# Nanobody substitutions against a nuclear transport factor 2 family protein

The target was a nuclear transport factor 2 family protein from Actinomycetes.

Target sequence: MPSSASKPSPGLTADDRAEISDLIAGYGVFQDRREFYRLAEVFTDDVVFEYPVGALNGLREFRAFLDKALFLDKGSDGWTAAQHMMHTTLVEEDGDEASGFIHVTAHHAVGSLPARPEQVYTITGTYRDQYVRTGAGWRISHRLFTPITIVGDRAALGMAY

Starting nanobody, numbered sequentially along the chain: QVQLQESGGGLVQAGGSLRLSCAVSGSVSRILGNDWYRQAPGKQRELVASLFFGVFANYADSVKGRFTITRDNAKNTVYLQMNSLKPEDTAVYYCHALIVTTGGSATVGDYWGQGTQVTVSS

Modelled complex:
């Protein structure tokens, strides 16, 4: 009987789950508020972001990709408002780490608010995350984005790559 | 160090077809996105087709149903199949790619080809 042969991690505490919930929310809120420097509070420096046809290796690559994907490299006018809404989430133990599944909607509007349908571009999809403990707390170390729908016309909004 | 080379342009009669190719070479680690633009004389450059996340194609209204963007990841090449061509499709066509380069500290950049002329006669 290996009752005390090892001393496993206690699993995810309520505080652990609250901290991971804050990472998930922070990802969206920090982007929507253009507080991009705070993404270091969410991700490990060597995070891997996977997409259907490739990967971004490390936070620096992700930040450079965000500048283009959020239209920030087109001067000061990118989108007027964005909403990264993190919906249904499931967070589970994975040894000393954790994994997550999130439904996500990323809504973007350009021009005047409240926006009309032709001013908006929306992606829905899922994240599959890995979370790790670091000296500074929990961080996302891996994220797989699987897009499901796109609504709106990026080209008509001047929001192509 | 990264180079985009368009090919496949030329003169074609109305109703005909062309396939444009854009080959990406050089210090390329990954291609994150691909677009085709065109510019007719005296007009602003306009987006024709975009391949978002490698899977979601988006098209200008003027070419929907006639043009198709595809990508061959193994060849680092993106294509624009243009069918049922019209005189108003006459333009210089440019490929654009969002690329992660190998080496260095700069990781993601925009790259443009030199353009290829498409001329559609009536």
């Amino acid at each position: 009987m290996p009752s005390s042969a090892s001393k496993p991690s206690p699993g995810l505490t309520a505080d652990d789950r609250a901290e991971i919930s804050d990472l998930i929310a922070g990802y969206g809120v920090f982007q929507d508020r253009r507080e991009f420097y705070r993404l270091a509070e969410v991700f490990t420096d060597d995070v891997v972001f996977e997409y259907p046809v490739g990967a971004l290796n490390g936070l620096r690559e992700f930040r450079a990709f965000l500048d283009k994907a959020l239209f920030l490299d087109k001067g000061s006018d990118g989108w007027t408002a964005a909403q990264h809404m993190m919906h249904t989430t499931l967070v589970e133990e994975d040894g000393d780490e954790a994994s997550g599944f999130i439904h996500v909607t990323a809504h973007h509007a350009v021009g005047s608010l409240p926006a009309r349908p032709e001013q908006v571009y929306t992606i829905t999809g899922t994240y599959r995350d890995q979370y790790v403990r670091t000296g500074a707390g929990w961080r996302i170390s891996h994220r797989l984005f699987t897009p499901i729908t796109i609504v709106g016309d990026r080209a008509a909004l001047g929001m192509a790559y | 160090q990264v180079q985009l080379q368009e090919s496949g342009g030329g003169l074609v009669q109305a109703g005909g077809s062309l396939r444009l190719s854009c080959a990406v070479s050089g210090s390329v680690s990954r291609i994150l996105g691909n677009d085709w633009y065109r510019q007719a004389p005296g007009k602003q450059r306009e987006l024709v087709a975009s391949l978002f996340f490698g899977v979601f194609a988006n098209y200008a209204d003027s070419v929907k149903g006639r043009f198709t963007i595809t990508r061959d990841n193994a060849k680092n090449t993106v294509y624009l199949q243009m069918n049922s061509l019209k005189p108003e499709d006459t333009a210089v066509y440019y490929c654009h790619a969002l690329i992660v380069t190998t080496g260095g500290s700069a990781t993601v950049g925009d790259y443009w080809g030199q353009g290829t002329q498409v001329t559609v006669s009536s």

All structures and binding effects were computed, and none was tested experimentally.

## The loops around target Y51 and F65

The variant F52L+N58Y+L98W was predicted to bind more tightly than the start and became the running best. In CDR2, position 52 moved from target Y161 to I150, and Y58 hydrogen-bonded to target D153, which asparagine had only grazed. In CDR3, W98 kept target F65 and Y161 and traded K68 for A69. The aromatic rings may have filled space better, but no substitution was tested alone.

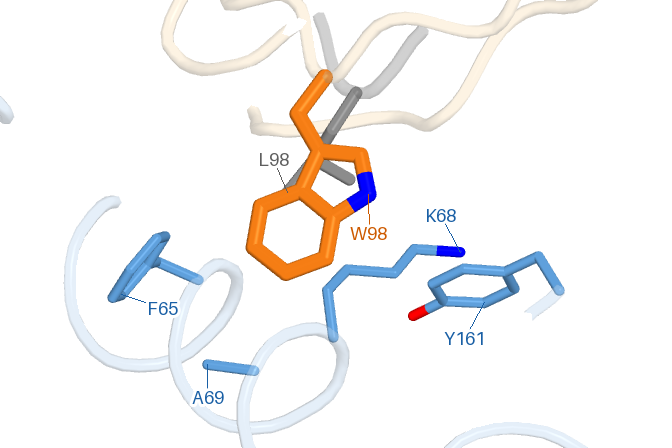
L98W beside target F65, K68, A69 and Y161, with the old side chain gray, the new one orange and target residues blue. Throughout, dashed lines are the polar contacts of just the one model drawn; the text follows the consensus of the predictions, so the two can differ.

R30L in CDR1 was expected to enhance affinity and was carried forward. Arginine had formed a salt bridge with target E61 and a hydrogen bond to the A55 backbone. Leucine instead lay against target V53, G54 and L56, suggesting that covering this nonpolar patch outweighed the polar bonds.

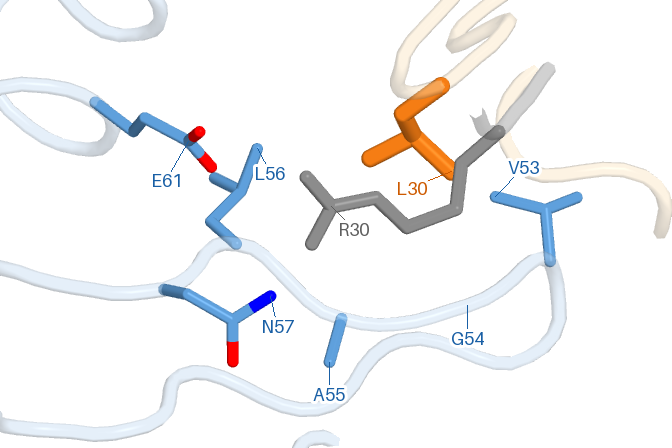
R30L with target V53 to N57 and E61.

With F53I in CDR2, predicted binding was weaker, so phenylalanine stayed. Its ring had rested on target Y51, P52 and F65, whereas isoleucine engaged only P147. A flat ring probably fitted this aromatic and proline surface better than a short, branched chain.

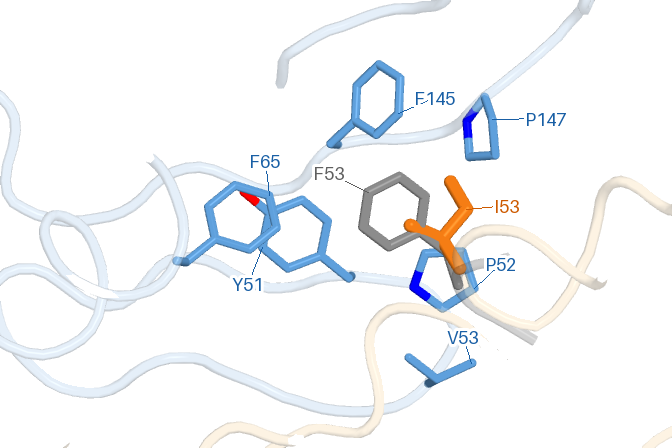
F53I among target Y51, P52, F65 and P147.

G109L in CDR3 left predicted binding about the same and was not kept. Both residues merely brushed target K68, so the added side chain apparently found little to cover.

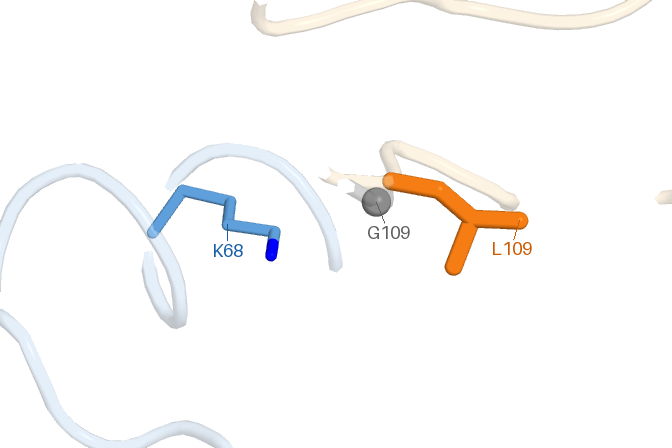
G109L near target K68.

L32S in CDR1 was predicted to be severely damaging and was dropped. Serine still touched target F65, as leucine had, but the nanobody shifted and its L30 left target V53, G54 and L56. Leucine's nonpolar bulk may have held the loop in position.

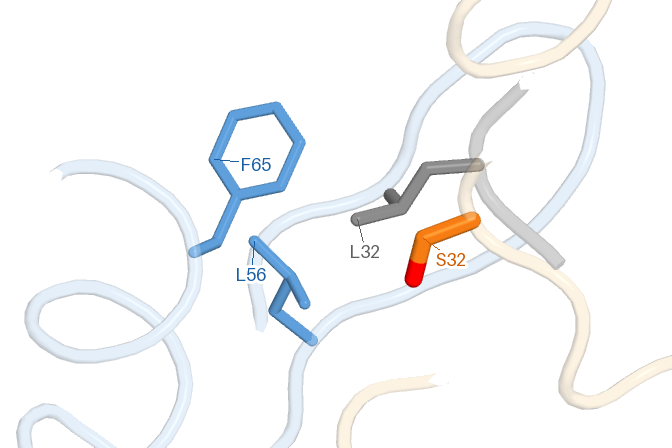
L32S with target L56 and F65.

I31L, also in CDR1, was predicted to be tolerated without benefit, leaving the running best unchanged. Either isomer only skimmed target V53, which may explain why the branching mattered little.

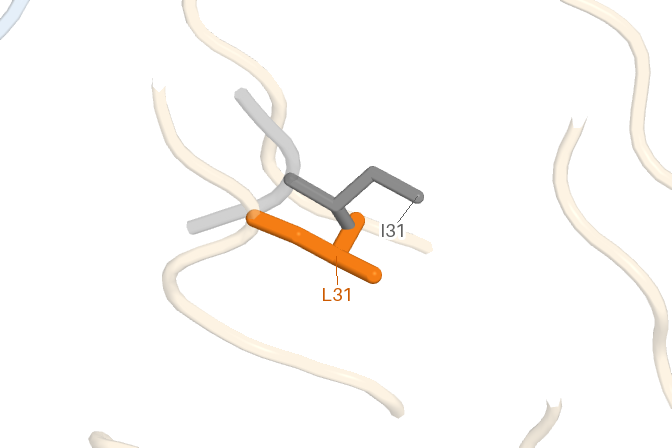
I31L, with no target residue close enough to be drawn.

V55L in CDR2 made no clear difference to predicted binding and was set aside. Valine had sat at the fringe of target P52 and P147. Leucine settled against P52, but binder F56 lost target T149, possibly offsetting the gain.

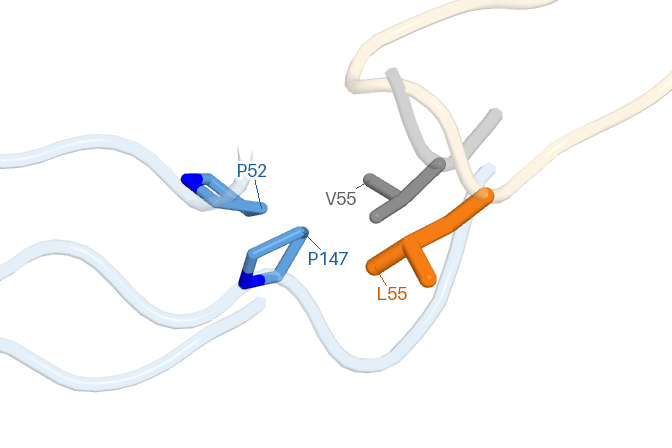
V55L next to target P52 and P147.

L30W was predicted to bind about as tightly as the running best, which kept leucine. Tryptophan preserved the contacts with target V53, G54 and L56, added Y51 and A55, and hydrogen-bonded to the A55 backbone. The contacts did not explain why this wider footprint brought no advantage.

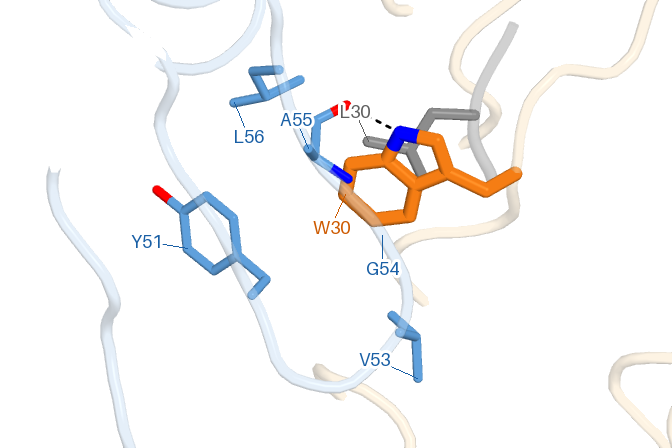
L30W with target Y51 and V53 to L56.

## The target's helix and strands opposite CDR3 and CDR2

V108M in CDR3 was predicted to improve binding and joined the running best. Both residues contacted F65 and K68 on the target helix, but methionine reached A69 in place of A64. Its longer, flexible chain may have followed the helix surface better. Elsewhere, binder S29 gained hydrogen bonds to target A55 and E61, while binder D110 lost its salt bridge to target K68.

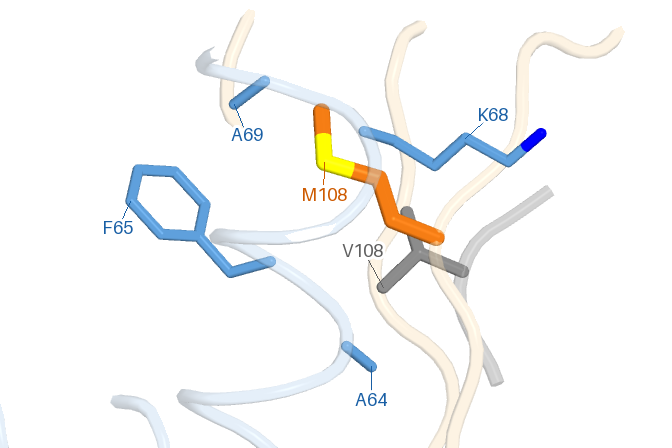
V108M against target A64, F65, K68 and A69.

Predicted binding was much weaker with S50T+F56W+S105N, which was discarded. In CDR2, T50 lacked serine's hydrogen bond to the backbone of target Y161. Binder F56 had lain along the target strand from P147 to I150, but tryptophan held only I150, perhaps being too large to lie flat. Position 105 in CDR3 had little contact either way. The loss could not be assigned to one substitution.

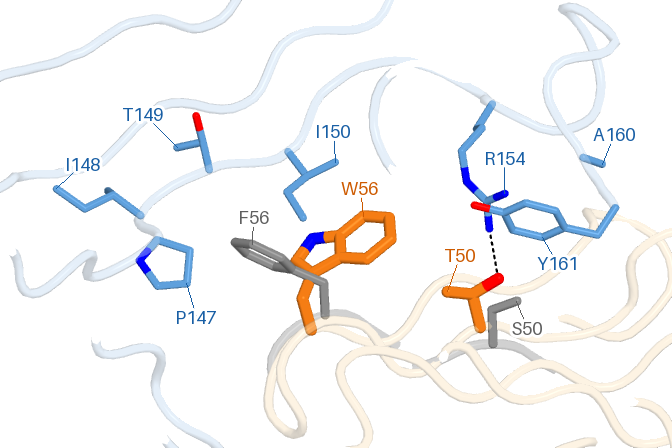
F56W and S50T with target P147 to I150, R154, A160 and Y161.

A106N in CDR3 was expected to reduce affinity and was not adopted. Asparagine kept alanine's contact with target E61 and added a hydrogen bond to it, but binder S29 lost its bonds to target E61 and A55. The new bond may not have repaid those losses.

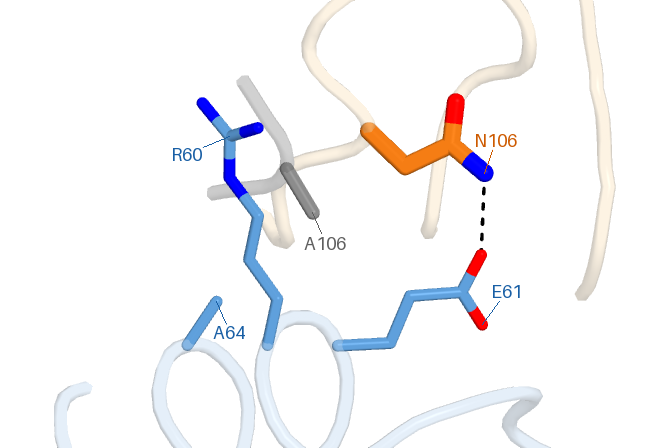
A106N beside target R60, E61 and A64.

## From the target's V53 loop to its C-terminal Y161

L30V+G54Y+V100T was predicted to impair binding greatly, and the running best stood. The shorter V30 retained only target G54, giving up Y51, V53 and L56. In CDR3, V100 had nestled against target L56, E61 and F65, while the more polar threonine hardly reached L56. Y54 in CDR2 gained packing with target V53, and the nanobody shifted. Lost nonpolar contact was a plausible cause, though the individual effects were not separated.

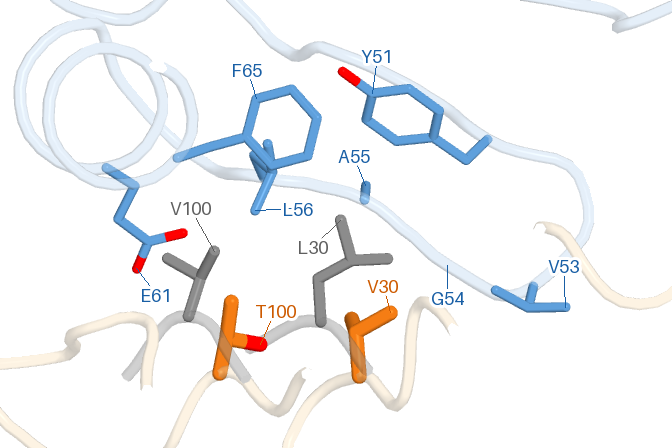
L30V and V100T with target Y51, V53 to L56, E61 and F65.

D35I in CDR1 was predicted to bind far more weakly and was rejected. Isoleucine leaned on target Y161, which aspartate had scarcely met, while binder S29 lost its hydrogen bond to target A55. These modest changes did not account for so large an effect.

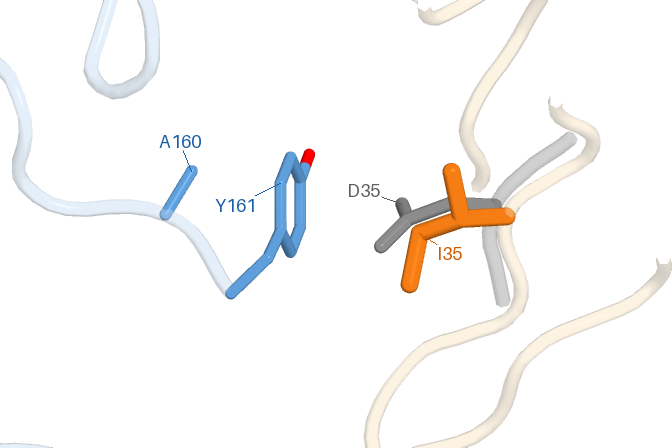
D35I near target A160 and Y161.

L30K+F53G+Y58S was expected to reduce affinity sharply and was not retained. The variant could not be placed reliably on the target, so its contacts were unknown. It put a charge at a position that had covered nonpolar surface, and removed the F53 ring that had met target Y51, P52, F145 and P147. Either could have contributed, while binder Y58 had held no consistent contact in the running best.

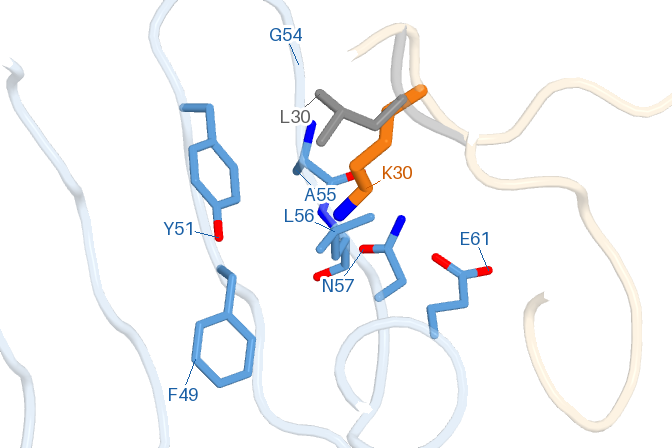
L30K laid onto the earlier design's pose, with target F49, Y51, G54 to N57 and E61.

G33M+A106N was predicted to be advantageous and became the running best. In CDR1, methionine reached target R154, where glycine had made no lasting contact. Position 106 let go of target E61, and framework residues Y37 and R45 gained hydrogen bonds to the backbone of target Y161. Because A106N alone had impaired predicted binding in the same background, G33M probably supplied the gain, perhaps by lying along the arginine's nonpolar stem. Whether it needed N106 was untested.

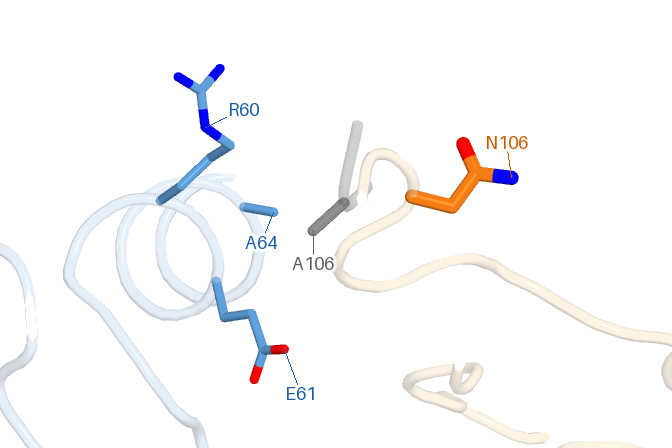
A106N with target R60, E61 and A64.

For W98F+T107I in CDR3, predicted binding was much weaker, and neither substitution was kept. W98 had both packed against and hydrogen-bonded to target Y161. Phenylalanine, smaller and without a ring NH, touched target F65 and K68 but left Y161. Binder position 107 was peripheral before and after, making W98F the likelier cause, although it was not isolated.

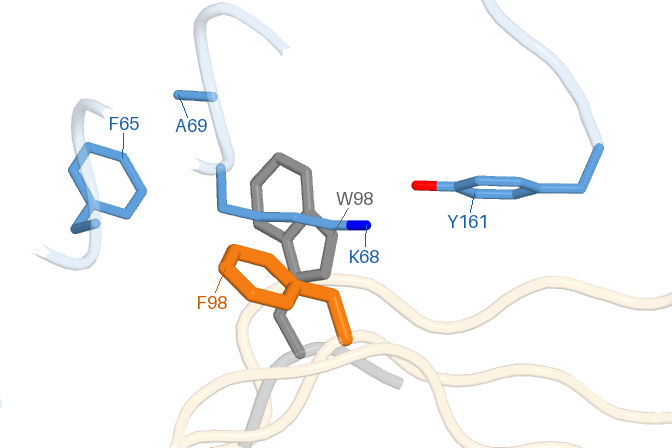
W98F among target F65, K68, A69 and Y161.

## The whole interface

The overall best design carried R30L+G33M+F52L+N58Y+L98W+A106N+V108M and was predicted to bind much more tightly than the start.

Final sequence: QVQLQESGGGLVQAGGSLRLSCAVSGSVSLILMNDWYRQAPGKQRELVASLLFGVFAYYADSVKGRFTITRDNAKNTVYLQMNSLKPEDTAVYYCHAWIVTTGGSNTMGDYWGQGTQVTVSS

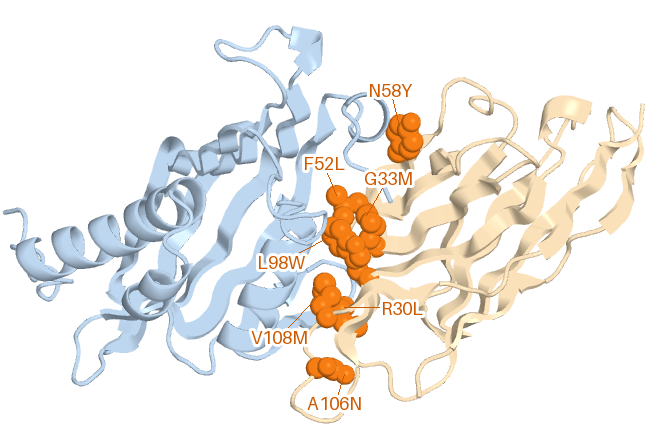
The final complex, with the target pale blue, the binder pale orange and side chains that differ from the start as orange spheres.

The predictions favored nonpolar cover for the target surface from Y51 to L56 and around F65, supplied by binder L30, L32 and F53, with tryptophan tolerated at 30. They also favored binder M108 on the target helix and, by inference, M33 against target R154. Variants with several substitutions supported, less directly, binder F56 along target P147 to I150, Y58 at target D153, and W98 and S50 near the target's C-terminus. Aspartate was preferred to isoleucine at binder position 35, and it formed a salt bridge with target R154 in the final model.

The predictions disfavored shrinking the binder's nonpolar anchors or making them polar. Extra bulk at binder positions 30, 55 and 109 brought no clear gain, and an added hydrogen bond did not by itself mean stronger predicted binding.